# Tuning an antibody against hemerythrin

The surface this antibody covers on Desulfoluna hemerythrin is helical, with exposed hydrophobic side chains lying among charged ones, many of them acidic. The binder is an Fv made of heavy (HC) and light (LC) variable domains. Every structure and outcome here is a computed prediction, not a measurement.

Target: MTEPLVWTEAISVNIPEIDEQHQALFAIINDIIKVHEEQGGPGEILMRIGQLMDYSDRHFLTEEKLMIRHKFPRFVEHNKAHMAYMEQVDLFISDYKTNKQGLIHDMLEFLTHWWREHVSRSDPAYARHIHSD

Starting design: VH: EVQLQESGPSLVKPSQTLSLTCSVTGDSLAVRGVSWIRKFPGNKLEYMGYIKYLGDTYYHPSLKSRISITRDTSKNQHYLQLSSVTTEDTATYYCANRNGDYWGEGTLVTVSA VL: DIVLTQSPATLSVTPGDSVSLSCRASQSVFVVLHWYQQKSHESPRLLIKYNKFLASGIPSRFSGSGSGTDFTLSINSVETEDFGMYFCQQVFIDPLTFGGGTKLEIK

Predicted structure:
């Protein structure tokens, strides 16, 4: 069973809008985990993955605008990680639609691992840059 | 504000290659990939294909032998090429972002001798 | 290919009427269906994603219902700005396909 994401102050980046968006993303992913554990059908899963993709896109845009505004030197690397995430989730969606049902667990493990790493390790780099001026 | 704009010739002769450009201006980060859609006379819409930001493409199977979708990320431009056109390729061509939130104005391309 | 059949082809109404536009899929697309509006001389405009979610800026008089093979776009109290074409699009199985459209016109 995939463990839910937990947001704590330890992973705060001290940017209120970003911290709020991280908590919202965790909540969306945790809802997908719950629906899957409750044996929700493909329509319920695909709808929630669609919501996740929409919110991820808006969140990444917010981060990328901040990085550009503050001239974060590793912006290109960070942007590529965002795009790679989006393309990997698209691959999971495509495979899920073709009845590869074992893939939902793999997708949830990917989502929880990627977001834990991104929030705790990748995002602080640009946040420290913004705070240091 | 994101703006997408198609450009290219309005008249193409049969057997030639149709080449269109989609220019993305304004808040261009909001466009992560571009789809090409065409609307035939009679209001029939066809999803032709797309290109993702990292370069992966998908093409409609009926077009796969003669379509190419490419991009130049430094110019915020995406390109459609459709080879060996016939009068059946006469349509209004649109580019749009993948999610369908932003569409270009469309450009009418007539294929006629 | 999944065929989407929209009915009626034309729907003539008076502003203030409430209407329903039908989209039927040749096989189940679950809830993975979008709705677009296209007014004369304009580009398509996304109205509803995944049958349920209003796109940004779309008024609440629009709503989607149904699942599987039978979908309905409802417009509660049609306004003069709502006249035009309406298309459903399935985004479940490649190739992605559109319905033939319903024209909503003034009576």
């Amino acid at each position: 069973m995939t463990e839910p994401l937990v947001w704590t102050e330890a992973i705060s980046v001290n940017i209120p809008e970003i911290d709020e968006q991280h908590q919202a993303l965790f909540a969306i992913i945790n809802d997908i985990i719950k629906v899957h554990e409750e044996q929700g059908g493909p329509g319920e899963i695909l709808m929630r993955i669609g919501q996740l993709m929409d919110y991820s896109d808006r969140h990444f845009l917010t981060e990328e605008k901040l990085m550009i505004r503050h001239k974060f030197p590793r912006f290109v690397e960070h942007n590529k990680a965002h795009m790679a995430y989006m393309e990997q989730v698209d691959l999971f969606i495509s495979d899920y639609k073709t009845n590869k049902q074992g893939l939902i667990h793999d997708m949830l493990e990917f989502l929880t691992h990627w977001w834990r790493e991104h929030v705790s390790r990748s995002d602080p780099a640009y946040a420290r840059h913004i705070h240091s001026d | 504000e994101v703006q997408l704009q198609e450009s290219g010739p309005s008249l193409v002769k049969p057997s030639q290659t149709l080449s269109l450009t989609c220019s993305v201006t304004g808040d261009s980060l909001a466009v992560r990939g571009v789809s090409w859609i065409r609307k035939f006379p009679g209001n029939k819409l066809e999803y032709m294909g797309y290109i993702k930001y990292l370069g992966d493409t998908y093409y409609h199977p009926s077009l796969k032998s003669r379509i190419s979708i490419t991009r130049d990320t430094s110019k915020n431009q995406h390109y459609l090429q459709l080879s060996s056109v016939t009068t059946e390729d006469t349509a209004t061509y649109y580019c749009a972002n993948r999610n369908g939130d932003y569409w270009g104005e469309g450009t009418l391309v007539t294929v006629s001798a | 290919d999944i065929v989407l059949t929209q009915s009626p082809a034309t729907l003539s109404v008076t502003p203030g009427d409430s209407v329903s536009l039908s989209c039927r899929a040749s096989q189940s697309v679950f809830v993975v269906l979008h709705w677009y509006q296209q007014k004369s001389h304009e580009s398509p405009r996304l109205l509803i994603k995944y049958n349920k979610f209003l796109a940004s800026g779309i008024p609440s008089r629009f709503s989607g219902s149904g699942s599987g093979t039978d979908f309905t776009l409802s417009i509660n109290s049609v306004e003069t700005e709502d006249f035009g074409m309406y298309f459903c699009q399935q985004v479940f199985i490649d190739p992605l396909t559109f319905g033939g459209g319903t024209k909503l016109e003034i009576k």

Numbering is sequential along each chain, and residues without HC or LC belong to the target. Each trial is compared with the baseline, the best design so far.

## Trial 1: HC alanine 30 to arginine, HC arginine 32 to leucine

Q: In CDR-H1, HC Ala30 grazes Leu61, while HC Arg32 forms salt bridges with Asp57 and Glu64 and rests on Met83. What happens when both change?

A: The design ranks far worse, and no reliable pose emerges. Leucine cannot pair with those acids, a plausible cause, but the mutations are not tested separately.

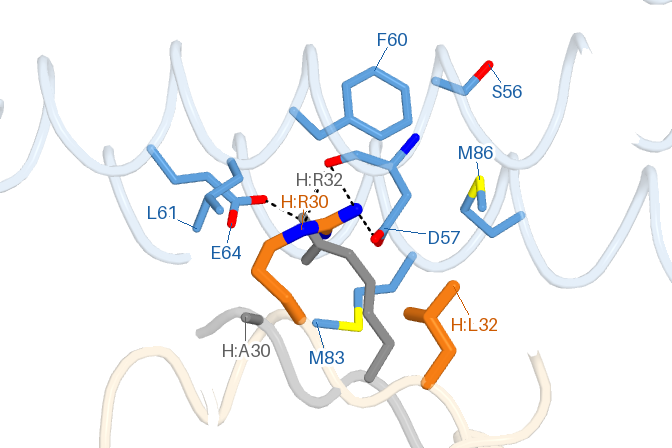
HC arginine 32 to leucine and HC alanine 30 to arginine near Asp57, Leu61, Glu64 and Met83, with old side chains gray, new ones orange and target residues blue. In every panel, a dashed line is a polar contact in that particular model; the discussion ignores those that don't recur across predictions.

## Trial 2: LC aspartate 94 to valine

Q: LC Asp94, in CDR-L3, makes no lasting target contact. Does replacing it matter?

A: Predicted affinity decreases sharply. Valine makes no steady contact either. Elsewhere, HC Asn99 gains a hydrogen bond to Asp57 and LC Ile93 meets Lys97, while LC Tyr50 leaves Met47 and LC Val91 loses its backbone bond to Lys97. The effect appears indirect.

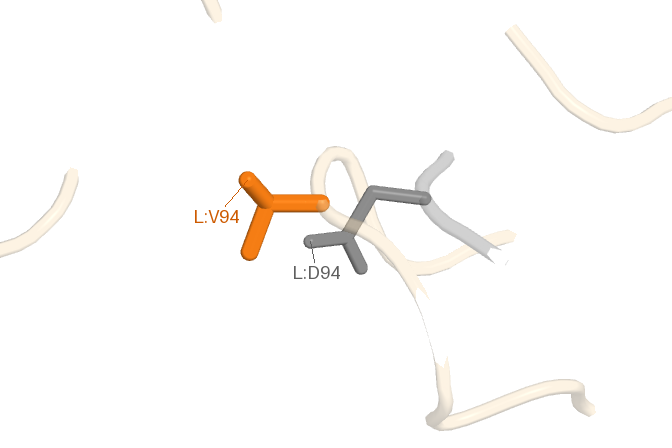
LC aspartate 94 to valine, with no target residue close enough to draw.

## Trial 3: HC aspartate 56 to serine

Q: HC Asp56, in CDR-H2, sits near the like-charged Glu87. How does serine fare?

A: It ranks better and becomes the baseline. Serine only brushes Glu87, so the gain probably comes from relieving repulsion.

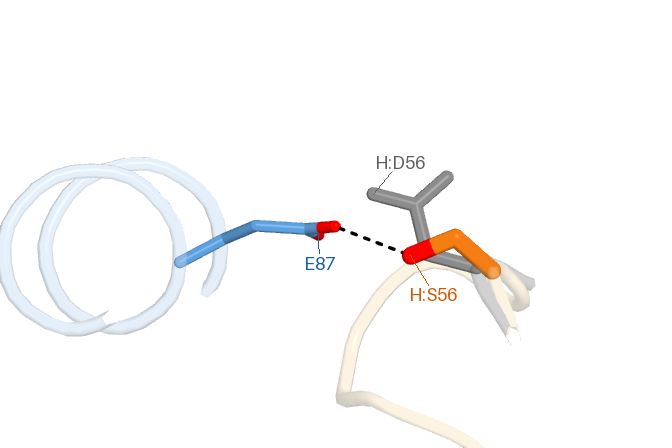
HC aspartate 56 to serine beside Glu87.

## Trial 4: HC leucine 54 to isoleucine

Q: HC Leu54 lies against Met83, Ala84 and Glu87, with a backbone hydrogen bond to Glu87. What does its isomer do?

A: The design is predicted to bind worse. Isoleucine loses Ala84 and the hydrogen bond, and HC Tyr53 loses its packing on Met86 and Glu87. Despite new salt bridges from HC Lys52, branching nearer the backbone seems to fit poorly.

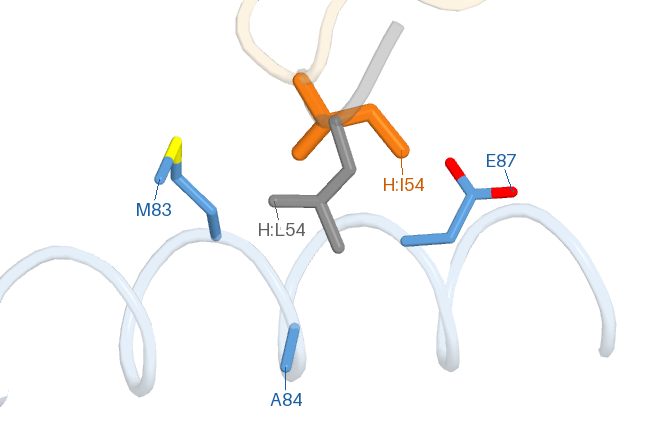
HC leucine 54 to isoleucine beside Met83, Ala84 and Glu87.

## Trial 5: HC glycine 33 to tryptophan, LC valine 91 to alanine

Q: HC Gly33 has no steady contact, and LC Val91 makes a backbone hydrogen bond to Lys97. What follows from enlarging one and shrinking the other?

A: Predicted affinity increases, and both mutations join the baseline. HC Trp33 lies against Asp90, and LC Ala91 keeps the backbone bond. HC Lys52 also gains a salt bridge to Asp90, and HC Ala30 meets Leu61. The ring may fill empty space, though neither mutation can be credited alone.

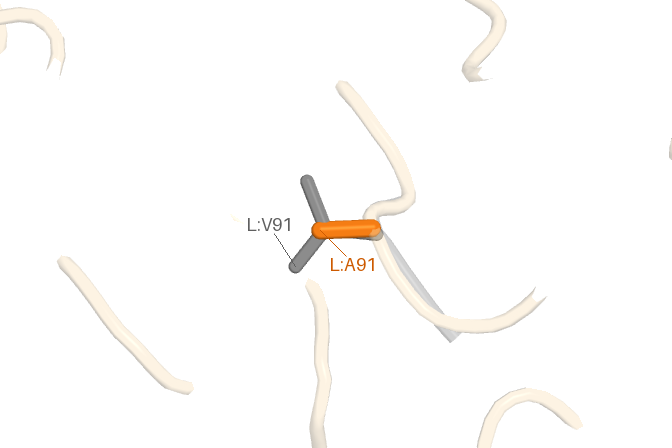
LC valine 91 to alanine, with no target residue within drawing range.

## Trial 6: LC valine 31 to aspartate

Q: LC Val31, in CDR-L1, rests on Gly43. What does a charge do here?

A: The ranking is essentially unchanged, and the baseline stays. Aspartate lands near the like-charged Glu44 without evident cost, perhaps because it remains exposed to water.

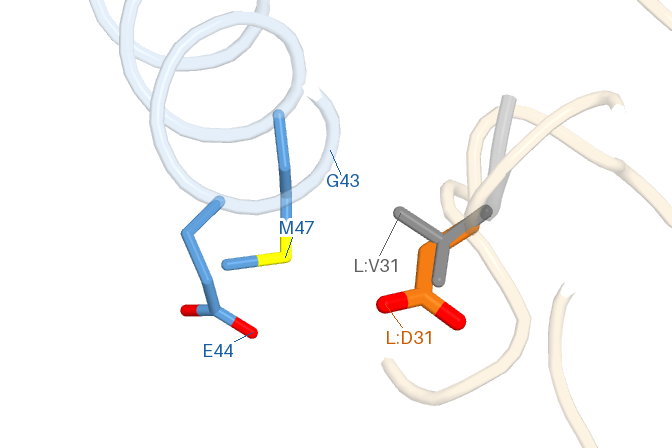
LC valine 31 to aspartate near Gly43, Glu44 and Met47.

## Trial 7: HC arginine 98 to serine, LC phenylalanine 92 to serine

Q: HC Arg98, in CDR-H3, touches Met53 and pairs with Asp54. LC Phe92 covers Leu46 and Lys97, bonding to the latter through the backbone. How do two serines compare?

A: They rank worse. HC Ser98 has no steady contact, and LC Ser92 only skims Lys97. The lost salt bridge, the lost packing or both could be responsible.

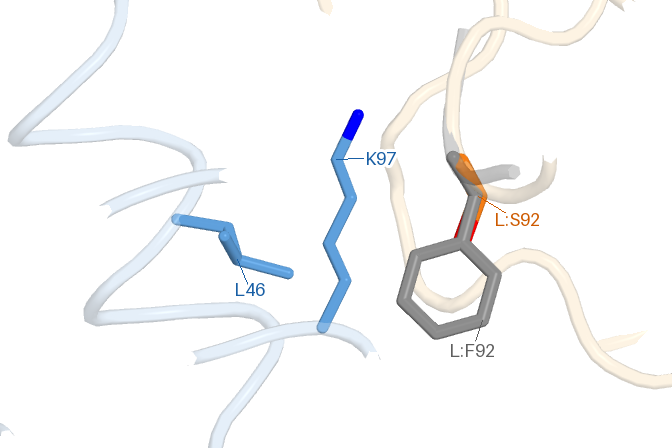
LC phenylalanine 92 to serine beside Leu46 and Lys97.

## Trial 8: LC phenylalanine 92 to leucine

Q: What if LC Phe92, still against Leu46 and Lys97, alone becomes leucine?

A: Predicted affinity holds about level, so phenylalanine stays. Leucine gives up Leu46 but keeps both Lys97 interactions, and LC Val31 picks up Met47. An aromatic ring seems optional here.

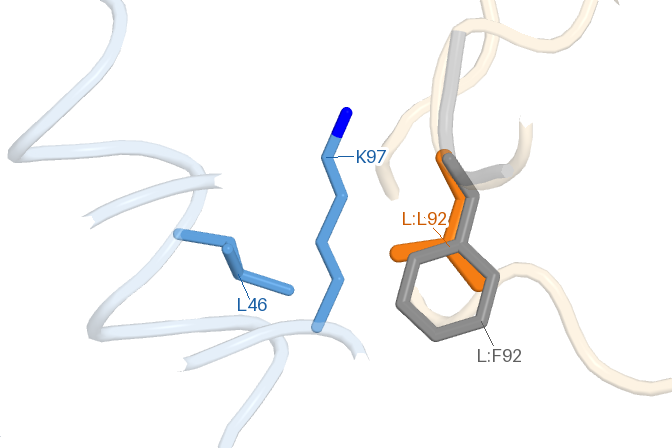
LC phenylalanine 92 to leucine beside Leu46 and Lys97.

## Trial 9: LC valine 29 to aspartate, LC aspartate 94 to valine

Q: Neither LC Val29 nor LC Asp94 steadily touches the target. What happens when they trade side chains?

A: The design is predicted to bind better and becomes the baseline. LC Asp29 makes no steady contact, and LC Val94 merely grazes Lys97. Elsewhere, HC Arg98 gains a salt bridge to Asp57 and HC Asn99 a hydrogen bond to Asp54, while contacts with Gly43 and Glu64 and the LC Ala91 backbone bond are lost.

The interface may have resettled. LC Val94 ranked far worse in trial 2, so its effect may depend on LC Asp29 or on the mutations adopted since.

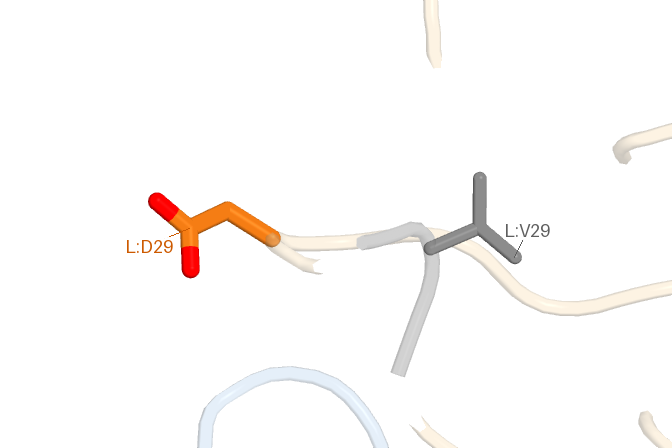
LC valine 29 to aspartate, with the old binder laid onto the new pose and no target residue near enough to draw.

## Trial 10: HC alanine 30 to glycine, LC phenylalanine 30 to valine

Q: HC Ala30 brushes Leu61, while LC Phe30 spans Pro42, Leu46, Tyr96 and Lys97. What comes of trimming both?

A: The design ranks about the same and is not adopted. HC Gly30 still brushes Leu61, and LC Val30 only skims Pro42 and Leu46. New hydrogen bonds, from HC Arg32 to Asn79 and between the LC Asp29 and Gly43 backbones, may offset the lost packing.

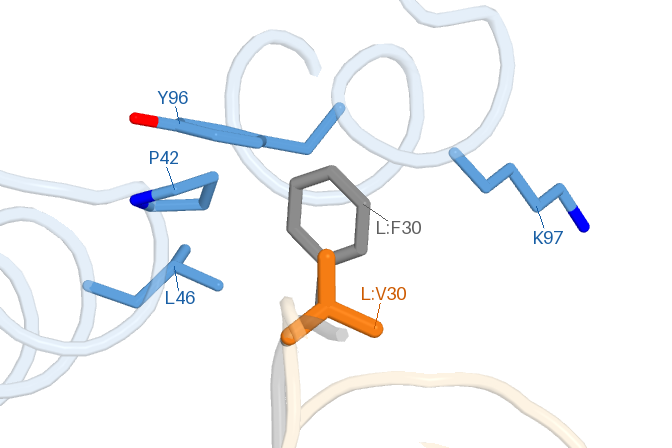
LC phenylalanine 30 to valine near Pro42, Leu46, Tyr96 and Lys97.

## Trial 11: HC leucine 54 to aspartate, LC phenylalanine 92 to histidine

Q: HC Leu54 covers Met83, Ala84 and Glu87, and LC Phe92 now lies on Leu46 and Ile93. How do polar replacements fare?

A: Predicted affinity decreases steeply. LC His92 keeps the packing and adds a hydrogen bond to the Leu46 backbone. HC Asp54 loses leucine's contacts and puts a negative charge near Glu87, from which HC Tyr53 also detaches. That makes aspartate the likelier cause, though it is not tested alone.

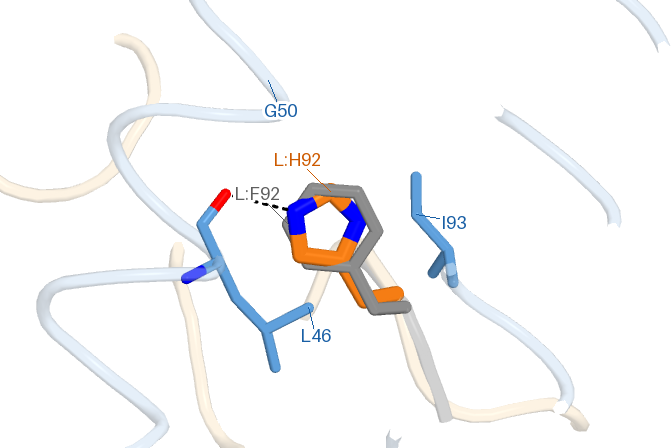
LC phenylalanine 92 to histidine near Leu46, Gly50 and Ile93.

## Trial 12: HC serine 56 to arginine, LC phenylalanine 30 to tyrosine

Q: HC Ser56 grazes Glu87, and LC Phe30 covers Pro42, Leu46, Tyr96 and Lys97. What do an added charge and hydroxyl do?

A: The ranking hardly moves, leaving the baseline in place. LC Tyr30 keeps the same partners, and HC Arg56 forms a salt bridge with Glu87. That bridge may only repay the cost of displacing water.

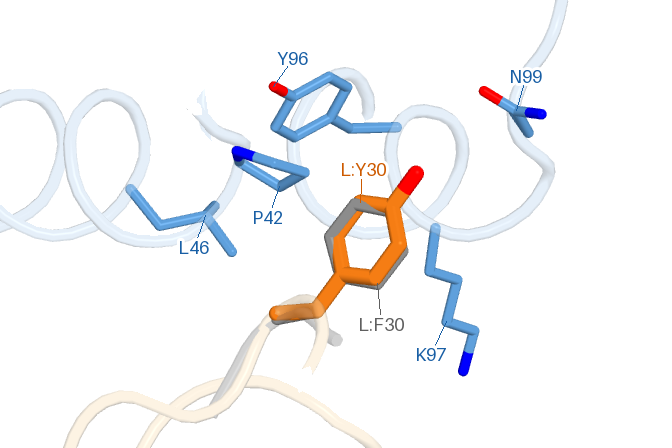
LC phenylalanine 30 to tyrosine near Pro42, Leu46, Tyr96 and Lys97.

## Trial 13: LC lysine 52 to glycine, LC phenylalanine 53 to tyrosine

Q: In CDR-L2, LC Lys52 touches Met47 near the like-charged Arg48, and LC Phe53 rests on Met47 and Gln51. What does changing both do?

A: The design is predicted to bind about as well, and neither mutation is kept. Glycine sheds both repulsion and packing, while tyrosine keeps the ring's contacts and adds a hydrogen bond to Gln51. LC Val32 leaves Gly43. Gains and losses may cancel.

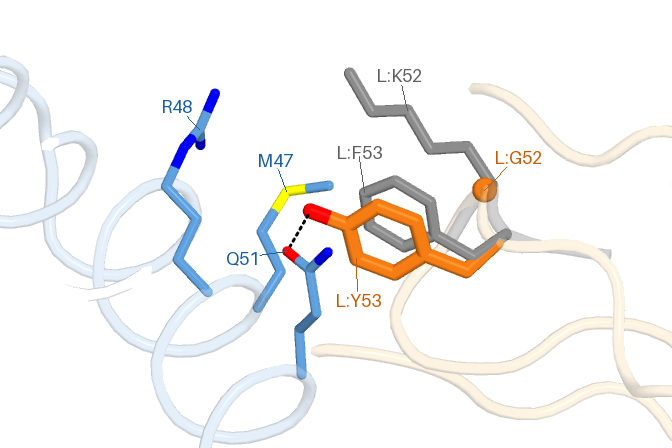
LC lysine 52 to glycine and LC phenylalanine 53 to tyrosine near Met47, Arg48 and Gln51.

## Trial 14: HC aspartate 27 to tryptophan

Q: HC Asp27 lies against Leu61 and Lys65, forming a salt bridge with the lysine. How does a large ring compare?

A: It ranks about the same and is not retained. Tryptophan only brushes Leu61, and LC Val32 leaves Leu46. The lost salt bridge apparently contributes little.

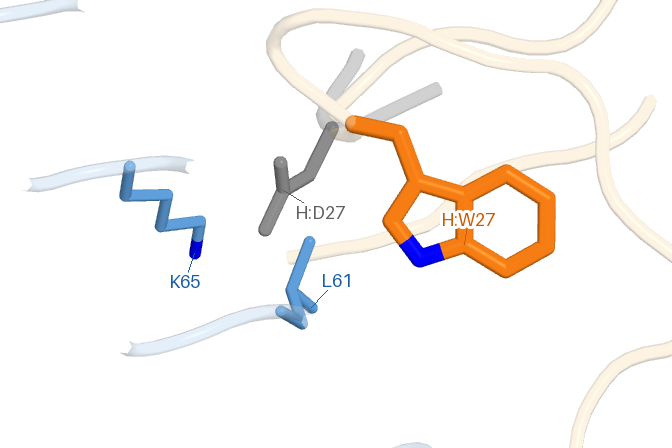
HC aspartate 27 to tryptophan beside Leu61 and Lys65.

## Trial 15: HC aspartate 27 to glutamate

Q: What about a longer acid in place of HC Asp27, against Leu61 and Lys65?

A: Predicted affinity is much the same, and aspartate stays. Glutamate preserves the packing and salt bridge, consistent with a tolerant position.

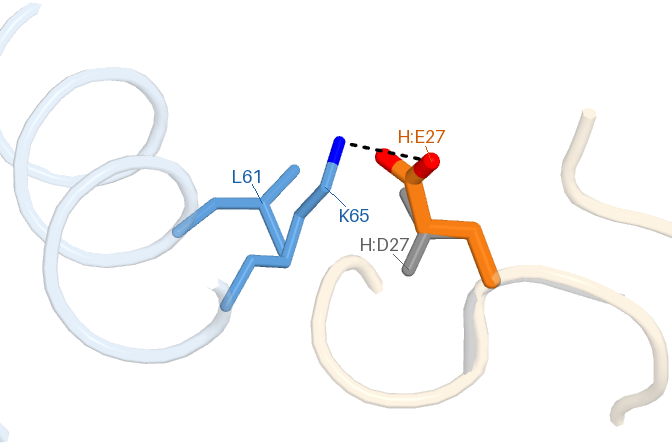
HC aspartate 27 to glutamate beside Leu61 and Lys65.

## The resulting design

The best design comes from trial 9. It ranks far better than the start and has a confidently predicted interface. It carries HC glycine 33 to tryptophan, HC aspartate 56 to serine, LC valine 29 to aspartate, LC valine 91 to alanine and LC aspartate 94 to valine.

Final design: VH: EVQLQESGPSLVKPSQTLSLTCSVTGDSLAVRWVSWIRKFPGNKLEYMGYIKYLGSTYYHPSLKSRISITRDTSKNQHYLQLSSVTTEDTATYYCANRNGDYWGEGTLVTVSA VL: DIVLTQSPATLSVTPGDSVSLSCRASQSDFVVLHWYQQKSHESPRLLIKYNKFLASGIPSRFSGSGSGTDFTLSINSVETEDFGMYFCQQAFIVPLTFGGGTKLEIK

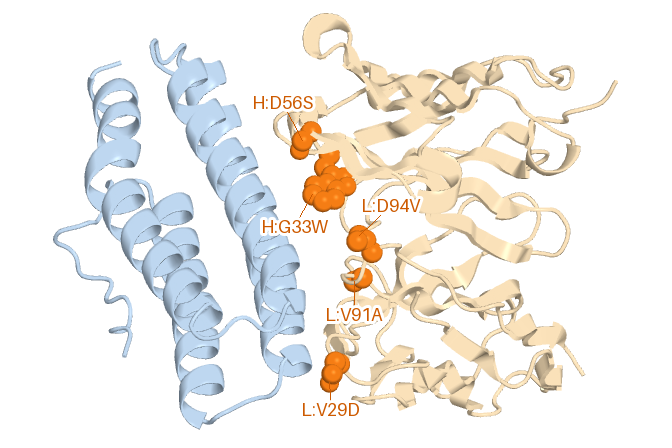
The final complex, with the target pale blue, the binder pale orange and side chains that differ from the start as orange spheres.

## What this target wants

The predictions favor positive side chains facing the target's acids: HC Arg32 at Glu64, HC Arg98 at Asp54 and Asp57, HC Lys52 at Asp90 and LC Lys49 at Asp54. The arginines are tested only in paired mutations, and these lysines not at all.

On the Met83 patch, the predictions favor leucine at HC 54, alongside HC Tyr53, with HC Trp33 nearby on Asp90. LC Tyr50 and LC Phe53 lay rings over Met47, and LC 92 accepts phenylalanine or leucine. HC 27, LC 30 and LC 31 appear forgiving.

The predictions argue against acids near Glu87, isoleucine at HC 54 and mutation pairs that remove either arginine. They also caution against assuming that an extra salt bridge helps, or that a residue without contacts, such as LC 94, can be changed freely.